Single-residue replacements in a minibinder against anti-CBASS protein Acb1

The target was anti-CBASS protein Acb1 from Straboviridae.

Target sequence: MNGTYAAVKFSDRCVADIVAIQESLNLAYPVSPDKLHSTVVYSKGKEIPFVPLSVEKILATKAWLEVFNTHDSNVLVLRFDSEYLQSRHDYGTILGANYDFDEYLPHITLSYDVGAVTYEGVYDINIEMNYEYTEAIHKPLTEATHDNERIYI

Starting binder sequence: QELTIAERKAIIKAALKRYAKKIEEKKKKGESPEIIQDIRQYLEMMAGLRKVLKALEEQEKQQQ

In silico complex, binder last:
């Protein structure tokens, strides 16, 4: 049983601005520039015909830090509000996507492990996407599953 | 819990109506590049929904 993952990638300028935020926070385990993304659809075990759009678009002009508390670790994210990402996520749901969380919250993971540290910050930043992409989610091997699933946050 | 073909078709038809209404609302706000892009996004999603609807209709024919 396979699933569908969809996400957006950012312009080089946006990536540089996000990296500057990561550096200002002195993160021990920052997400590398080539792995920065924002999830749109994470549909485990349910494939959907989600066709990615090639759109260059500013998704938001303001973002803030939040820590998501997960079973594996505390994840530092850059949160923002985006009508575009919200509508694309909702479209995925109409196509039949599963969603494991109560609420879809557009975000960019800055680090998958920040320990017990709290973070605060608000940034004037252009969150600019280049394109969407999709990947198939295959039934995972036991130990590789945890590492692979983190990249979909 | 798997939806029937009829249920899936109804959800898609309802979404098509909502997206058409969203487009009309965007048109009332003007013709800025941002509004035009938003309208194109909804049109692309509607095209995708129509493709799925057509596939479901073909699936119904094969089950007859």
């Amino acid at each position: 049983m396979n699933g569908t993952y969809a996400a957006v990638k950012f312009s080089d300028r946006c990536v540089a601005d996000i990296v500057a935020i990561q550096e200002s926070l002195n993160l021990a385990y920052p997400v590398s520039p080539d792995k920065l993304h924002s999830t749109v659809v994470y549909s485990k075990g349910k494939e959907i015909p989600f066709v990615p759009l090639s759109v260059e678009k500013i998704l938001a002009t303001k973002a803030w830090l939040e820590v998501f508390n997960t079973h594996d670790s505390n994840v530092l994210v850059l949160r923002f509000d985006s009508e575009y990402l919200q509508s694309r996520h909702d479209y995925g749901t109409i196509l039949g996507a599963n969603y494991d969380f109560d609420e879809y919250l557009p975000h960019i993971t800055l680090s998958y492990d920040v320990g017990a540290v709290t973070y605060e910050g608000v940034y004037d930043i252009n969150i600019e996407m280049n394109y969407e992409y999709t990947e198939a989610i295959h039934k995972p091997l036991t130990e590789a599953t945890h590492d692979n699933e983190r990249i979909y946050i | 819990q798997e939806l029937t073909i009829a249920e899936r078709k109804a959800i898609i038809k309802a979404a098509l109506k909502r997206y058409a209404k969203k487009i009309e609302e965007k048109k009332k706000k003007g013709e800025s590049p941002e509004i035009i892009q938003d309208i194109r996004q909804y049109l692309e999603m509607m095209a995708g929904l129509r493709k799925v609807l057509k596939a479901l209709e073909e699936q119904e024919k094969q089950q007859q």

All structures and outcomes were computed rather than measured, with each effect judged by comparing predicted interfaces.

The first mutant replaced G with H at position 48, in the binder's second helix, and was predicted to bind more tightly than the starting design. Glycine had only grazed target Y91, whereas histidine formed a hydrogen bond to it and rested against target P49, V51 and L95. A ring with polar nitrogens probably suited this site because it could both cover nonpolar surface and pair with a tyrosine. Elsewhere, target D90 gained a salt bridge from binder R18 and a hydrogen bond from binder Y19. This mutant became the working design.

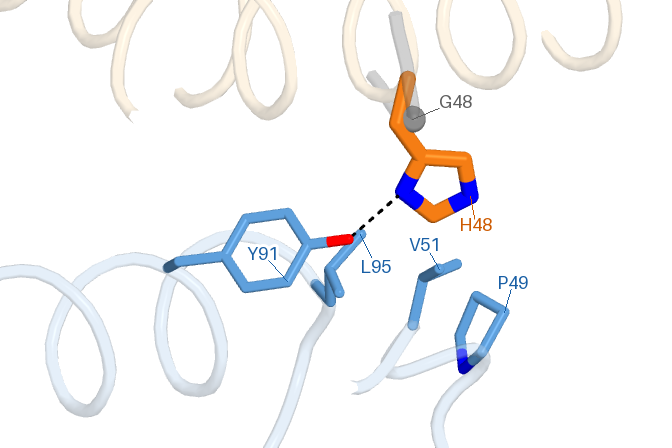
G to H at position 48, with the old residue in gray, the new side chain in orange and target P49, V51, Y91 and L95 in blue. Each close-up shows one of several predicted models, with close polar atoms joined by dashes; the discussion ignores those that don't recur across predictions.

Replacing R with Y at position 40, in the second helix, gave much weaker predicted binding than the working design. Neither residue made steady contact with the target, yet the binder adopted a different pose. The contacts at this position did not explain the loss, and R40 was retained.

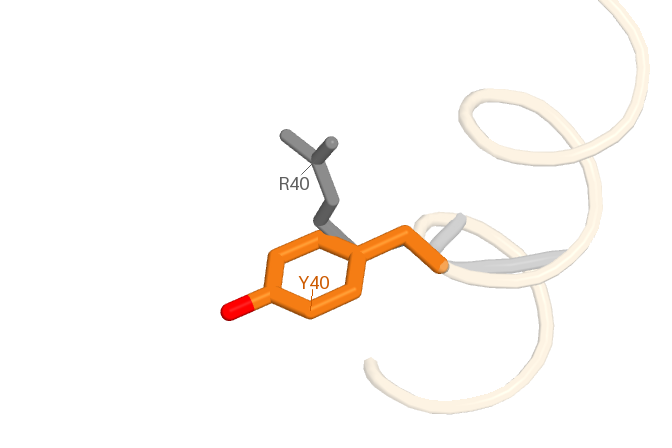
R to Y at position 40, with the old binder laid onto the new pose and no target residue near enough to draw.

With Y changed to F at position 19, in the first helix, the binder was predicted to bind more tightly. The ring kept its contact with target I94, but removing the hydroxyl ended the hydrogen bond to target D90, and binder Q41 lost its hydrogen bond to target S87. These losses did not account for the gain, although a less polar ring may have been a better neighbor for isoleucine. F19 joined H48 in the working design.

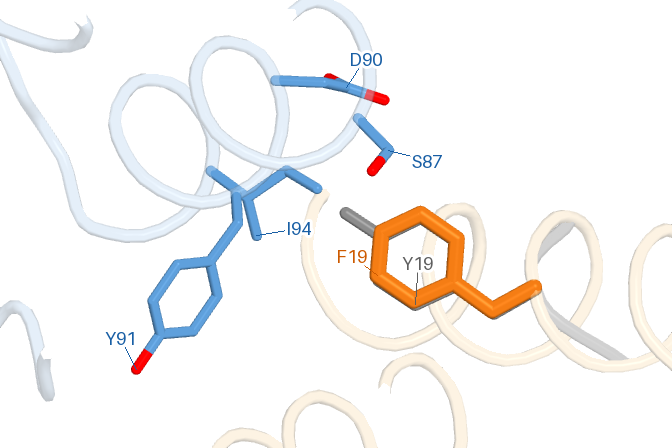
Y to F at position 19, shown with target S87, D90, Y91 and I94.

A mutant carrying I to F at position 12, also in the first helix, was predicted to bind more weakly and was set aside. Isoleucine had only brushed target I94, while phenylalanine lay firmly against it. Added contact was therefore no guarantee of improvement. The larger ring may have crowded a spot where binder I11, A15 and F19 already met the same target residue.

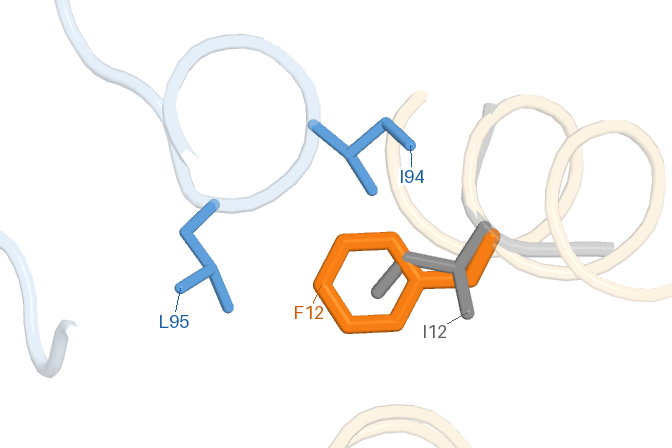
I to F at position 12, beside target I94 and L95.

The replacement of R with Y at position 18, in the first helix, weakened predicted binding greatly. Arginine had formed a salt bridge with target D90, and with tyrosine the binder could no longer be placed reliably on the target. A neutral aromatic side chain could not reproduce that charge pairing, which was a likely cause of the loss. The working design kept R18.

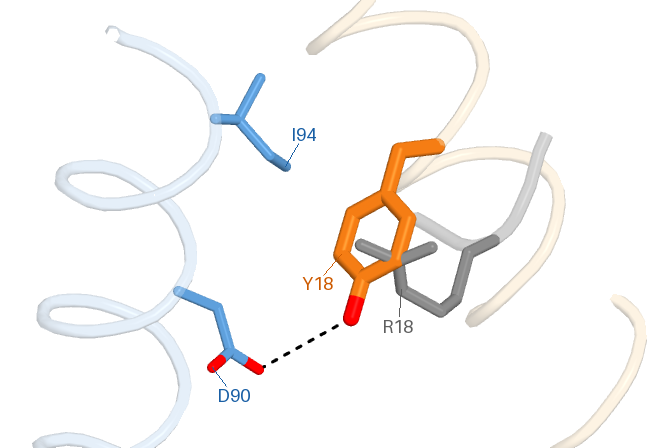
R to Y at position 18, with target D90 and I94.

When K was changed to I at position 26, further along the first helix, the mutant was predicted to bind far more weakly. The salt bridge from lysine to target E83 disappeared, and the shorter, uncharged isoleucine found no lasting partner. A new contact between binder E44 and target L53 did not compensate. This suggested a need for positive charge within reach of target E83, and K26 stayed.

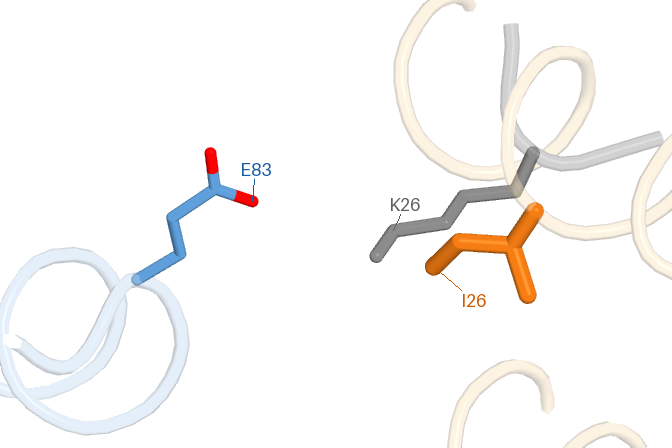
K to I at position 26, with target E83.

Changing Q to M at position 41, in the second helix, led to tighter predicted binding. Glutamine had lain against target L53 and Y84, whereas methionine settled along the target helix at Y84, S87 and R88. Binder Y42 also gained a hydrogen bond to target S87, and binder E44 came into contact with target L53. The flexible, nonpolar side chain probably fitted this surface better than the amide and may have helped seat its neighbors. M41 was carried forward with F19 and H48.

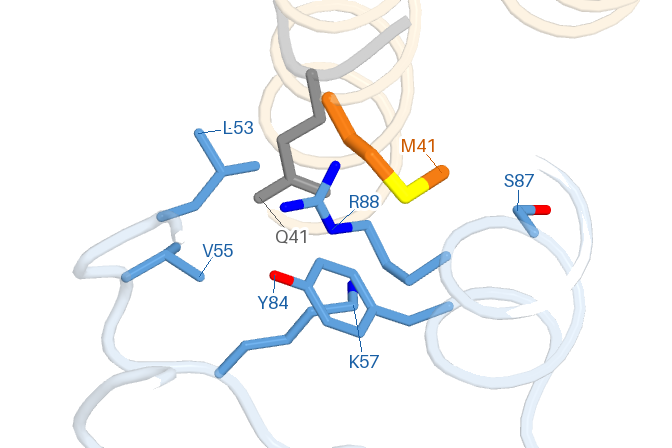
Q to M at position 41, among target L53, V55, K57, Y84, S87 and R88.

The mutant with L to W at position 49, in the second helix, was predicted to bind more weakly than this updated working design. Leucine had nestled against target I94 and L95. Tryptophan instead met target D90, Y91 and I94, and the pose shifted. Binder A15 and F19 lost contact with target I94, and the salt bridge from binder R18 to target D90 broke. In exchange, binder I12 reached target I94, binder F19 met target S87, and binder K22 formed a salt bridge with target E83. The bulky indole seemed to force a less favorable arrangement, and L49 was kept.

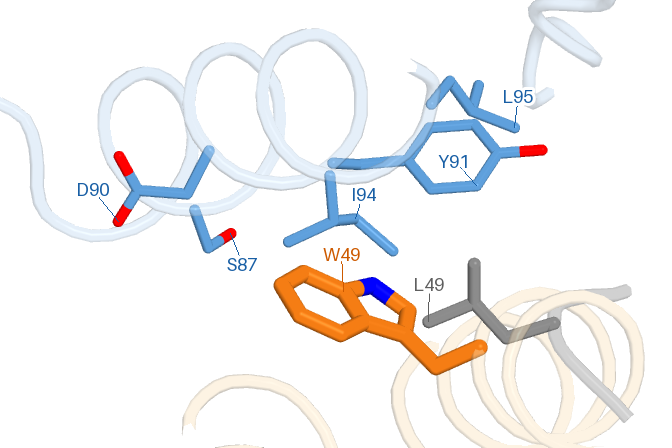
L to W at position 49, with target S87, D90, Y91, I94 and L95.

Predicted binding was about the same after Q was replaced with A at position 37, in the second helix. Glutamine had touched target V55 and formed a hydrogen bond to the backbone of target E56, while alanine only skimmed target K57. Those contacts with the target strand apparently added little net benefit. The replacement was not adopted.

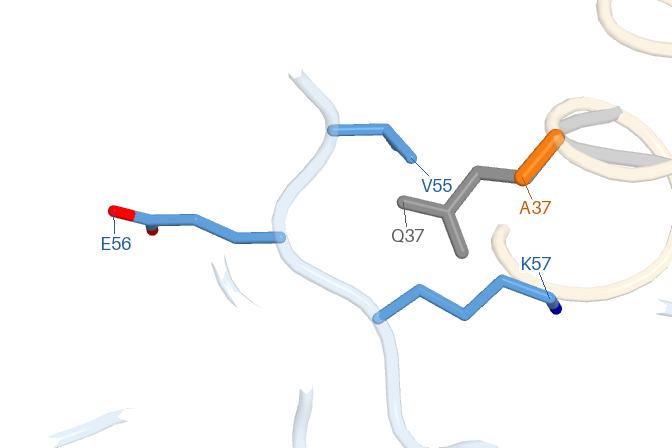
Q to A at position 37, near target V55, E56 and K57.

Replacing I with K at position 36, in the second helix, made no appreciable difference to predicted binding. Neither side chain engaged the target consistently, which probably explained why a switch from nonpolar to charged was tolerated. The working design was unchanged.

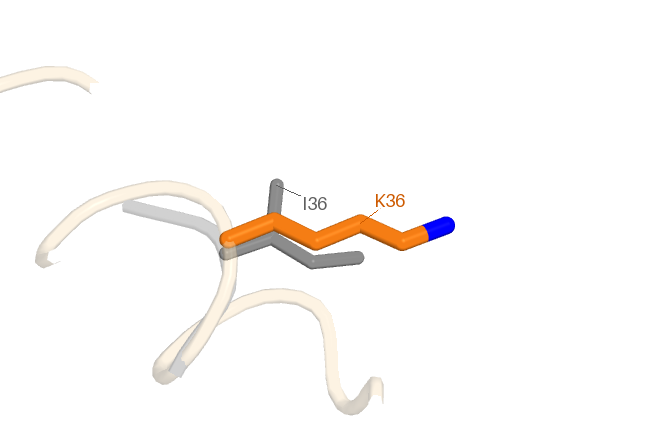
I to K at position 36, with no target residue close enough to draw.

The mutant with L to P at position 3 was predicted to bind about as tightly as the working design and was not taken further. This position lay in the binder's N-terminal loop and had no stable target contact with either residue. Proline restricts the backbone, but the loop appeared to accommodate it.

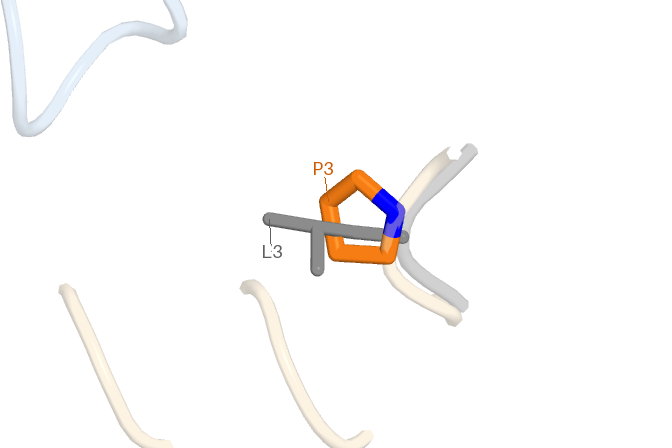
L to P at position 3, with no target residue within drawing range.

A change from M to K at position 45, in the second helix, was predicted to make binding much weaker. Methionine had rested on target S87 and Y91, and the lysine mutant had no dependable pose. Both side chains are long and flexible, so the likely problem was the cost of burying a charge where a nonpolar group had covered the tyrosine. M45 was retained.

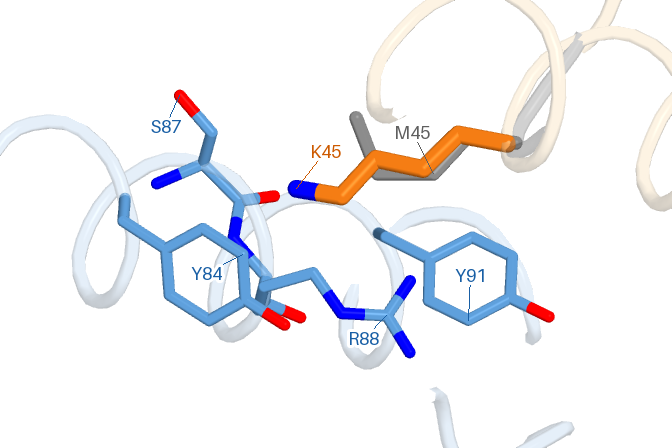
M to K at position 45, with the mutant laid onto the earlier design's pose beside target Y84, S87, R88 and Y91.

Exchanging Q for N at position 1 left predicted binding essentially unchanged. Both amides sat at the end of the binder's N-terminal loop without a regular target partner, so shortening the side chain had little to disturb. The working design kept Q1.

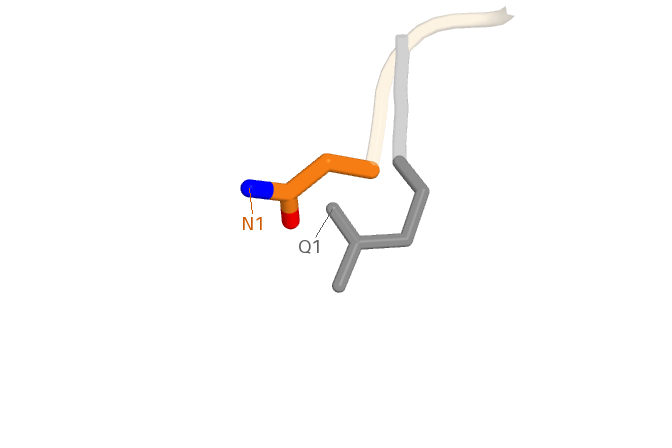
Q to N at position 1, with no target residue near enough to show.

With E changed to R at position 44, in the second helix, the binder was predicted to bind with similar strength. Both residues leaned on target L53. That contact probably depended on the hydrocarbon portion of each side chain, which would explain the indifference to reversing the charge. E44 remained in place.

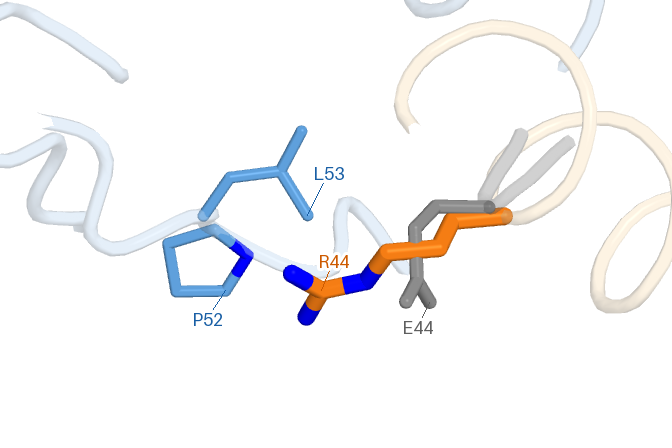
E to R at position 44, beside target P52 and L53.

The replacement of V with A at position 52, in the binder's second helix, produced a mutant predicted to bind more weakly. Each residue made only marginal contact with target L95, and binder H48 even gained packing against target Y91, so the contacts offered no clear explanation. Valine may have supplied useful nonpolar bulk at the edge of the interface, and it was retained.

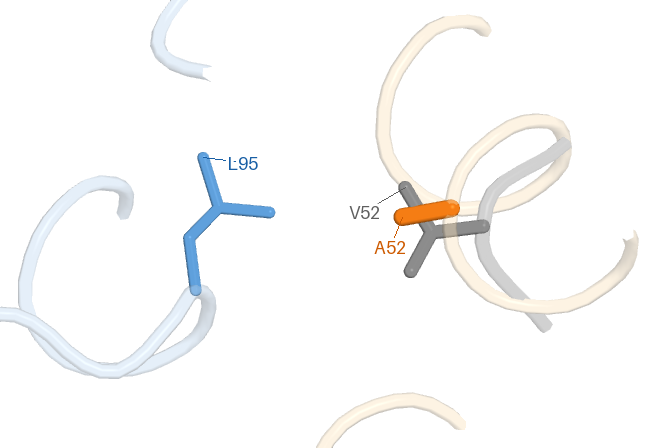
V to A at position 52, with target L95.

Replacing F with W at position 19, in the first helix, neither tightened nor weakened predicted binding noticeably. Tryptophan preserved the contact with target I94 and extended to target Y91, but the salt bridge between binder R18 and target D90 was lost. The gain and the loss may have offset each other. F19 stayed in the working design.

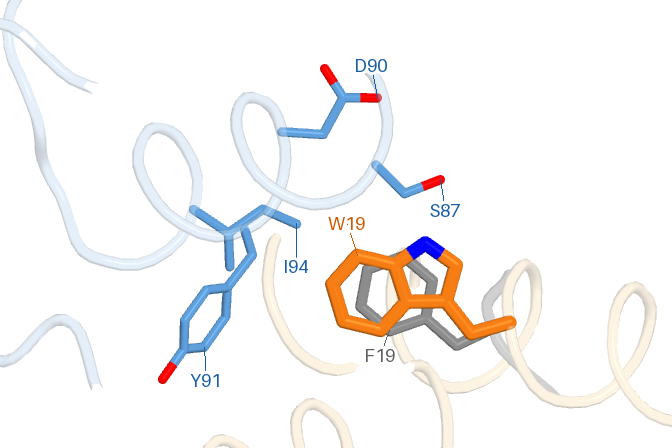
F to W at position 19, shown with target S87, D90, Y91 and I94.

A mutant bearing L to Y at position 49 was predicted to bind far more weakly and was discarded. Where leucine had fitted against target I94 and L95, tyrosine left the binder without a well-defined placement. Size alone could not explain this, since the larger tryptophan had done less harm. The shape of the ring and its polar hydroxyl may both have been poorly matched to this aliphatic patch.

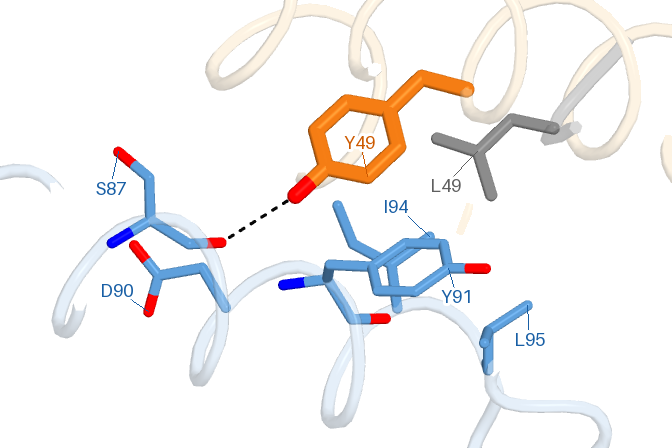
L to Y at position 49, with target S87, D90, Y91, I94 and L95.

Changing L to E at position 49 likewise caused a large drop in predicted binding. No trustworthy pose remained in place of the one that had set leucine against target I94 and L95. A carboxylate would be costly to remove from water beside these nonpolar residues, which plausibly explained the result. L49 was again kept.

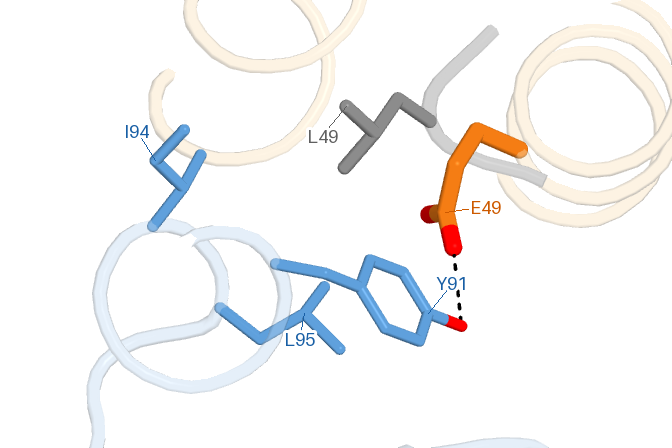
L to E at position 49, with target Y91, I94 and L95.

The mutant with K to R at position 26, in the first helix, was predicted to bind about as well as the working design and was not adopted. Arginine maintained the salt bridge to target E83, and binder K22 formed another with the same residue. Binder D38 no longer sat near the like charge of target E83, but binder Y42 lost its hydrogen bond to that glutamate and binder E44 lost contact with target L53. Together with the isoleucine result, this suggested that positive charge mattered more than which basic residue supplied it.

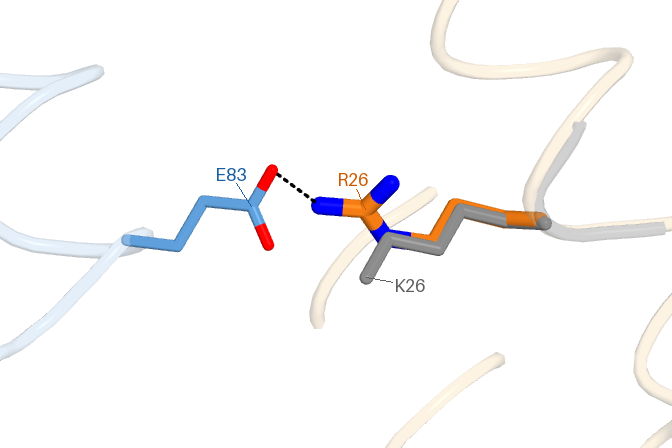
K to R at position 26, with target E83.

The best design overall combined G to H at position 48, Y to F at position 19 and Q to M at position 41. It was predicted to bind far more tightly than the starting design, and its interface was modelled with confidence.

Final binder sequence: QELTIAERKAIIKAALKRFAKKIEEKKKKGESPEIIQDIRMYLEMMAHLRKVLKALEEQEKQQQ

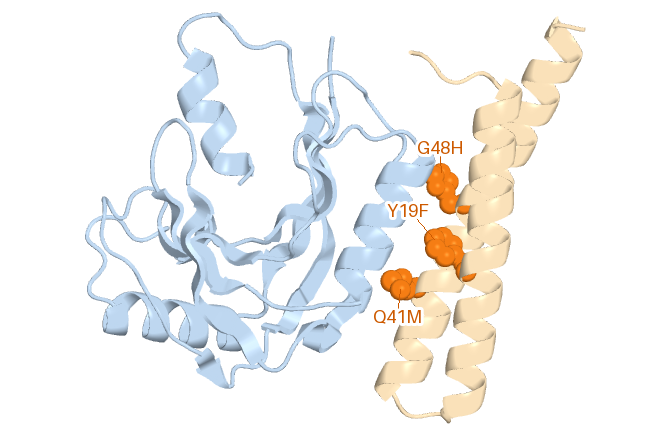
The whole final complex, with the target in pale blue, the binder in pale orange and the side chains that differ from the start as orange spheres.

The predictions favored a binder that covered the target helix from Y84 to L95 with well-fitted, largely nonpolar side chains. From the binder's first helix, I11, A15 and F19 gathered around target I94, with phenylalanine preferred to tyrosine at position 19 and tryptophan tolerated. From the second helix, flexible M41 and M45 covered target Y84, S87, R88 and Y91, while aliphatic L49 met target I94 and L95. Binder H48 extended the interface to target P49 and V51 and added a hydrogen bond to target Y91.

Around this core, the predictions favored positive charges facing the target's acidic residues: arginine at binder position 18 for target D90, and lysine or arginine at position 26 for target E83. Binder Y42 formed hydrogen bonds to target E83 and S87, and binder D38 paired with target K57, although neither position was tested directly. Binder positions 1, 3, 36, 37 and 44 tolerated the one replacement tried at each.

The changes to avoid, according to the predictions, were removing the positive charge at binder position 18 or 26, introducing lysine at 45 or glutamate at 49, and placing aromatic rings at 12 or 49. Tyrosine at 40 and alanine at 52 were also disfavored, showing that a residue with little or no target contact was not always free to change.